Side chains at the interface of a VapC minibinder

The target is VapC from an Actinomycetota bacterium, a ribonuclease of a family known from toxin-antitoxin systems. Its site is mostly helical, combining nonpolar side chains with charged and polar ones.

Target sequence: MFMLDTNVLIALQKGDQEVARKLSTLNQESVGISSIVELEFRAGLIRETADSRSYQIGHAILDSVRVYPFDSSAATSGARLKLLSKNSNKMDTLIAAHAIAMGRVLVTNNTKDFENIPGLKLDNWAE

Starting binder, 86 residues: KEEEFKKEVKELLEELFIGKNEKAKDEIVEKVAKYFGKDSEKQKALIAFLLKNYKNAKTEEEIDKAIKDFMEDLELVIILFNFKNR

Backbone model:
């Protein structure tokens, strides 16, 4: 069971064949994103024109993936991580906390950003 | 339904790449029909938008690249559609 980081959605949007192949082997219920990831991805889409490939593919991706709300369980997990980390990237911390709270593997193209977070399982589909 | 959708896709390809790469056009038509035969207007509109991104290809080399890139876009849309509907 997986949660996707923002950079995985961006790679998919850009046509990354390895991410696309991996996704093609999985059911929708086994893959999702945090609403924090949705926020970051939509911020990028707002900057695109509606007639661009990036805009159209990006919205097709959002229409296809399961979005999980950042709820009280995720917030509790995030509060614990903030106590363990004195100065971390706030969005990365929330994304990691959500994956931990759901018991899912976080998929990212940049595992080094997350490798020191206790209780977080990581994977990289670009490798 | 499938034959009508094939006709719509073929007409769009003829509009954009008049008289060019007929074998590739037929391949695109068959692939679209296989995966989207009776499917929604939303997916047809998405395919039409993606195809129009490549309409400025003029040389034979540019057109071959455009068709290849469109085929990659089409494969991604198929994956997303199947993923959502599994």

The binder meets the target through helices 3 and 4 and its tail. Each mutant carries replacements in the working design, the best binder so far, and is compared with it. All structures, and every gain, loss or tie described here, are computational estimates rather than measurements.

L50F/L76V scores below the starting design. F50 adds target Q56 to its contact with I57, but the shorter V76 loses target I57 and keeps only L12. Binder K42 also loses its salt bridge to target D63.

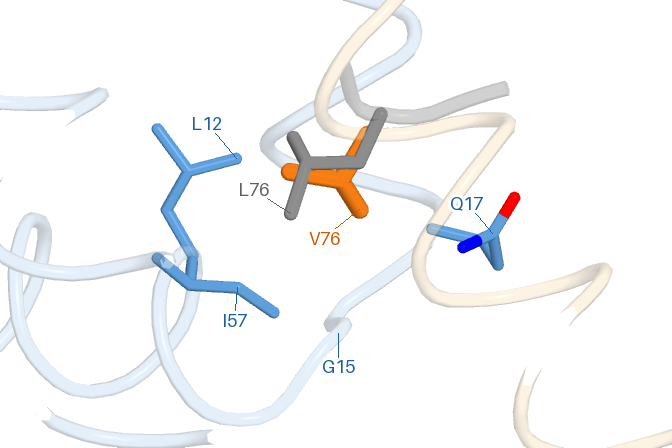
L76V near target L12 and I57, with the old side chain gray, the new one orange and target residues blue. Each close-up shows one of several predicted models, with close polar atoms joined by dashes; the text counts only contacts that most of the models share.

L46F/N53I is favored by the calculation and becomes the working design. Binder position 53 moves from target R53 to Q56 and A60, where a nonpolar side chain plausibly packs better. F46 gives up the leucine's contact with target Q56, and binder K52 takes over the salt bridge to target D63.

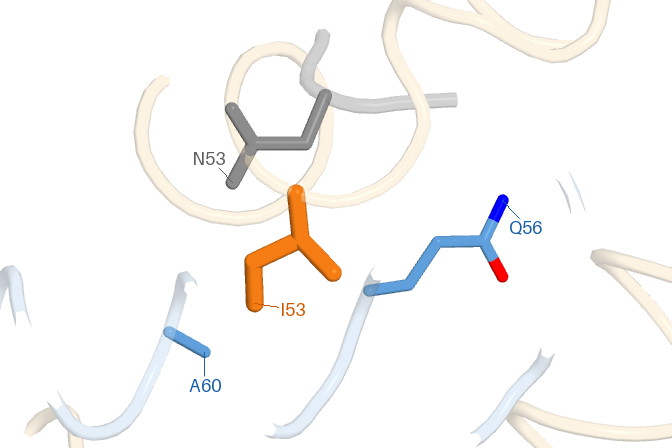
N53I with target Q56 and A60, the old binder laid onto the new pose.

D69Y/K84H is a much poorer predicted binder, with no reliable placement on the target. In helix 4, D69 lies against target R53 and K84 pairs with target D63. Removing charges that complement the site may explain the drop.

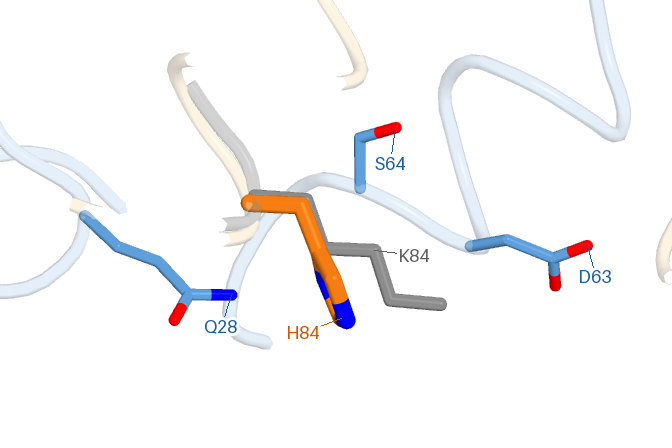
K84H beside target D63 and S64.

L76E/I79M scores far below the working design. M79 adds target L23 to its contacts with A20 and S24, while E76 still meets target L12. Putting a carboxylate against leucine is the likelier cost, since it gives up water without gaining a polar partner.

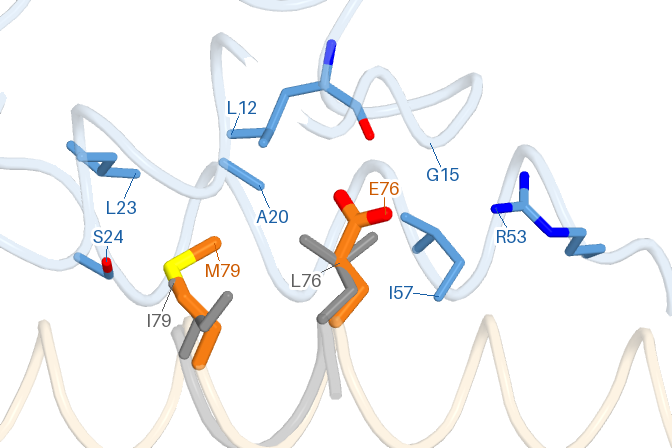
L76E and I79M among target L12, A20, L23 and S24.

F49A/K65R is expected to enhance affinity and is carried forward. Position 49, in helix 3, makes only marginal contact before and after, and R65 loses the lysine's hydrogen bond to the backbone of target D51. Perhaps the smaller alanine lets the helix resettle: binder F46 now reaches target A60, and binder I53 leaves A60 for target S52 and R53.

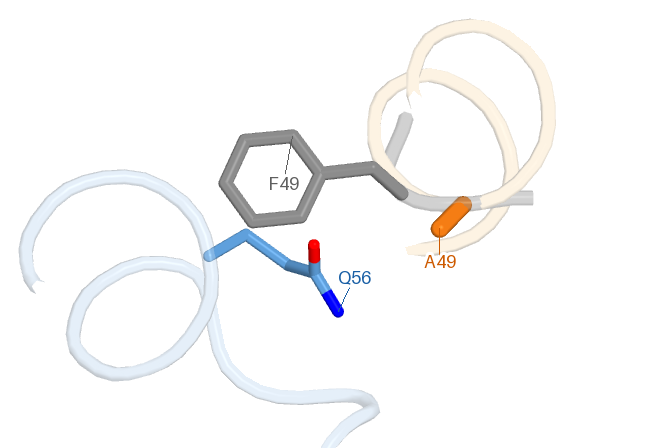
F49A near target Q56, the old binder laid onto the new pose.

The calculation strongly disfavors L80Y/R86E and finds no dependable binding arrangement. Binder L80 normally nestles against target A60, I61 and S64, probably too tight a space for tyrosine. Glutamate also cannot donate the hydrogen bonds that the binder's terminal R86 gives to the backbone of target S24 and L26.

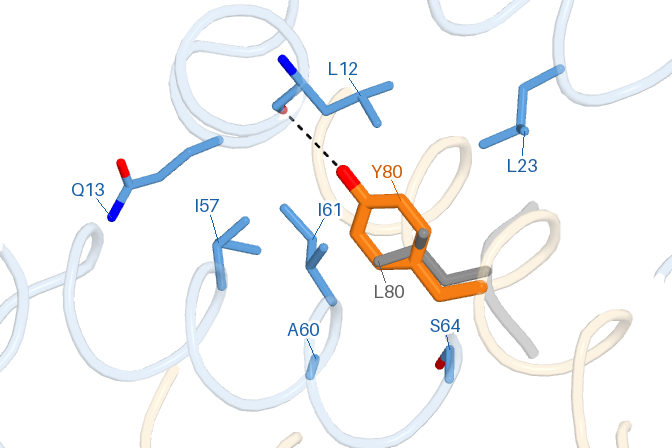
L80Y among target A60, I61 and S64.

F83L/R86K scores about level with the working design, which stays. L83 keeps most of the phenylalanine's patch, including target L23, V31 and V65, but loses L26 and S64. K86 merely grazes target S24. The returning salt bridge between binder K42 and target D63 may offset these losses.

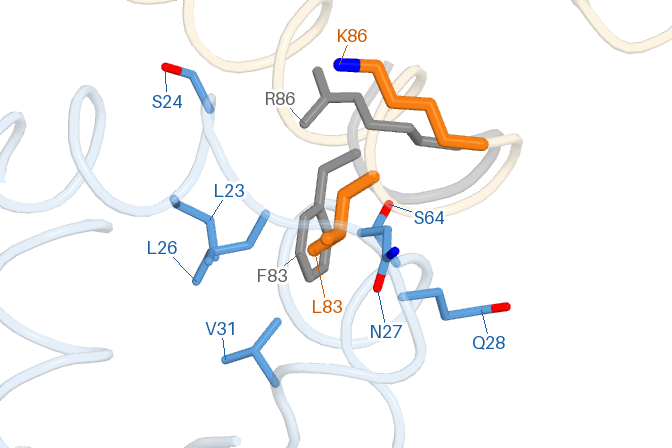
F83L and R86K near target L23, S24, N27 and V31.

D73S/L76S is expected to reduce affinity sharply. S73 trades a salt bridge with target R53 for a hydrogen bond, and S76 loses target L12. Helix 4 thus gives up both a charge pair and a nonpolar contact, apparently more than a new bridge from binder D69 to target R53 can repay.

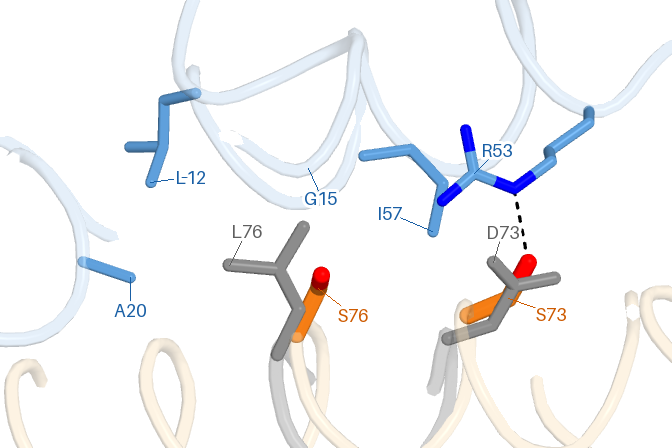
D73S and L76S with target R53 and L12.

L50P/V77I is a poorer predicted binder. I77 meets target I57 more fully than valine does, but P50 loses the leucine's light touch on target Q56 and I57, and the binder shifts. Proline lacks the backbone hydrogen a helix needs, so distortion of helix 3 is a reasonable suspect.

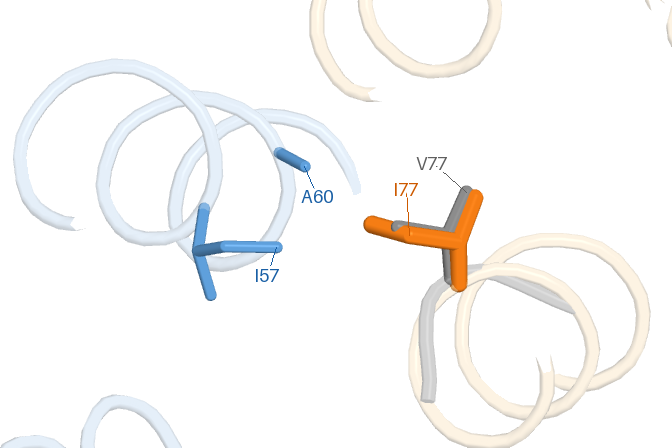
V77I near target I57 and A60.

D73E/L76F is strongly disfavored, although both side chains gain contacts. E73 keeps the salt bridge to target R53 and adds I57, while F76 spreads from target L12 to G15, A20 and I57. Binder L80 loses target S64, so the added bulk may unseat helix 4.

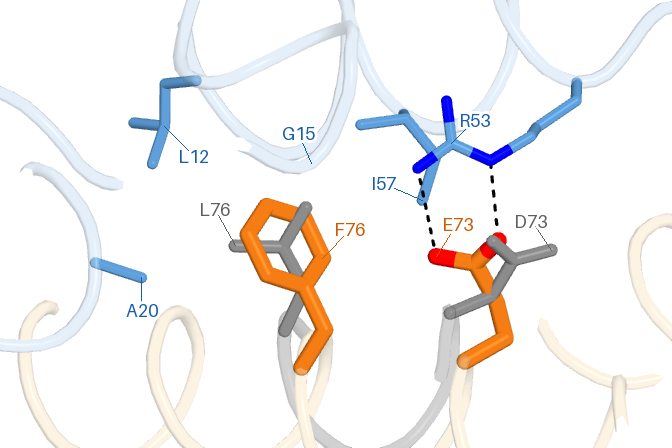
D73E and L76F among target L12, A20, R53 and I57.

D39G/V77I scores above the working design and replaces it. Loop position 39 has no lasting target contact either way, and I77, like valine, only brushes target I57, so direct contacts do not explain the gain. Elsewhere, binder K42 pairs with target D63 and binder F46 reaches target H59. Since V77I appears here too, proline looks the likelier cause of the earlier L50P/V77I loss.

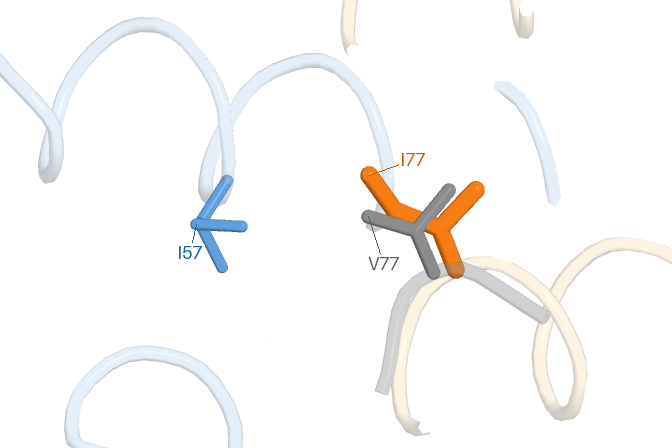
V77I beside target I57.

D73M/F81H is predicted to bind far more weakly. M73 still lies against target R53 and I57 but cannot form the salt bridge, a plausible cost. H81 loses only a faint contact with target S64, though it could also disturb the binder's own packing.

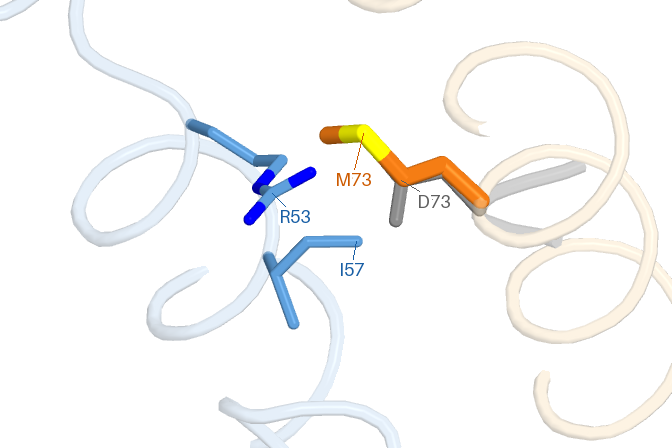
D73M with target R53 and I57.

A45N/L80H scores far lower, and its position on the target is uncertain. Binder A45 only skims target Q56, whereas L80 fits against target A60 and I61 and makes a backbone hydrogen bond with S64. Like tyrosine, histidine brings a polar ring that probably suits this spot badly.

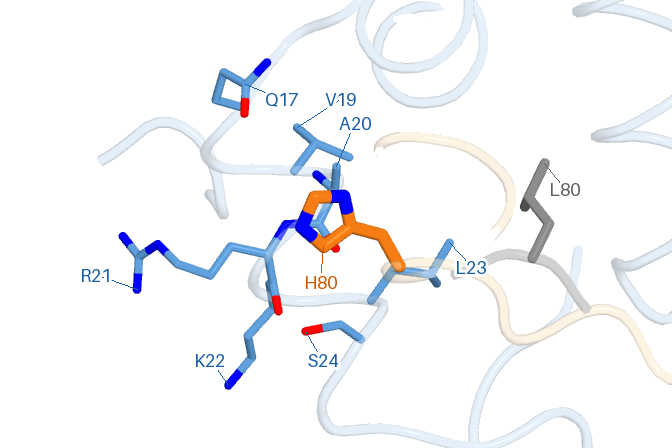
L80H with target A20, L23 and S24, the mutant laid onto the earlier design's pose.

The calculation favors N56K/E72M, and both replacements are kept. Binder position 56 goes from no stable contact to a light touch on target D51, where a positive charge may help. M72 rests against target Q17, which glutamate hardly reaches. Either change could supply the gain.

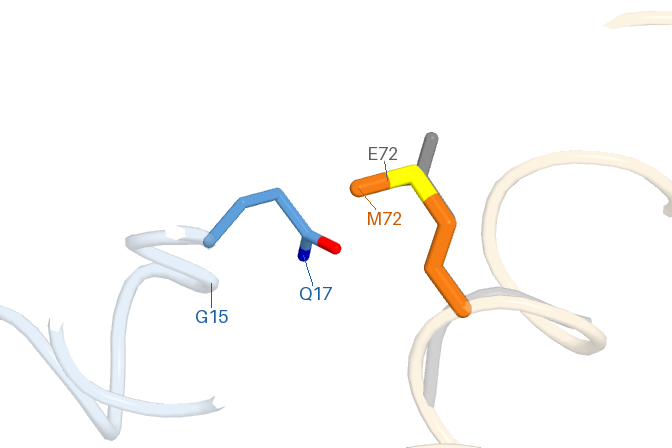
E72M near target G15 and Q17.

With D73Q/I77F, predicted affinity falls steeply. Q73 stays against target R53 and I57 but loses the salt bridge. F77 presses onto target I57 and A60, and binder L80 loses its backbone hydrogen bond to target S64. Lost charge and crowding may both contribute.

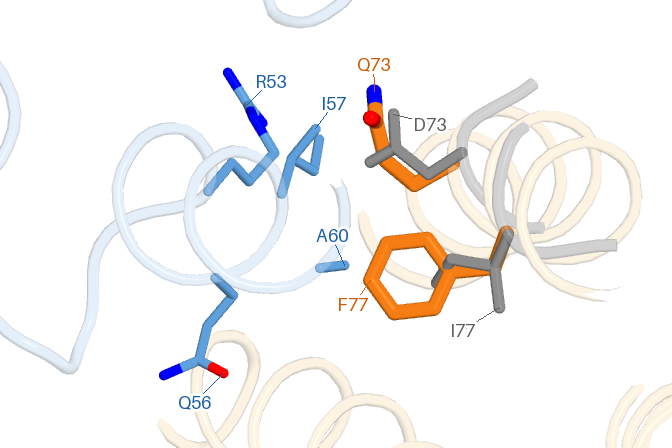
D73Q and I77F with target R53, I57 and A60.

I53N/I77V scores far below the working design. Isoleucine 53 rests on target D51 and S52, whereas asparagine hydrogen bonds to the backbone of target D51 and R53. V77 still just grazes target I57. Binder K42 loses target D63 and binder F46 loses target H59, suggesting that the new bonds come at the expense of helix 3's fit.

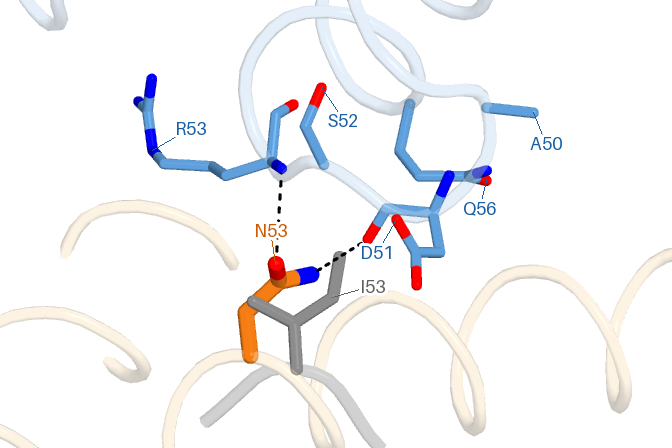
I53N among target D51, S52 and R53.

The best design overall is therefore D39G/L46F/F49A/N53I/N56K/K65R/E72M/V77I. It scores far above the start, and its interface is modelled with confidence.

Final sequence: KEEEFKKEVKELLEELFIGKNEKAKDEIVEKVAKYFGKGSEKQKAFIAALLKIYKKAKTEEEIDRAIKDFMMDLELIIILFNFKNR

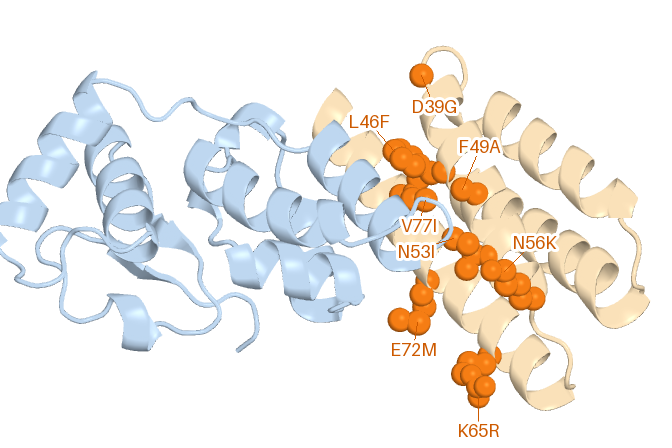
The final complex, target pale blue and binder pale orange, with side chains that differ from the start as orange spheres.

Because replacements come in pairs, lessons about single positions remain inferences. The predictions favor a nonpolar face on binder helix 4: L76 on target L12, I79 on target A20 and L23, L80 on target A60 and I61, and F83 across target L23, V31 and V65. Leucine appears tolerable at 83. They also favor complementary charges, with binder D73 facing target R53, and binder K42 and K84 facing target D63. Every mutant that changes D73 scores far lower, even with glutamate, so length may matter as well as charge.

Around this core, the favored design places binder F46 on target H59 and A60, binder I53 on target D51 and S52, and binder M72 on target Q17, with a small alanine at binder position 49. The calculations argue against polar, smaller or bulkier side chains at binder position 76, rings at 80, and proline within helix 3. Extra contacts alone do not ensure a better predicted binder.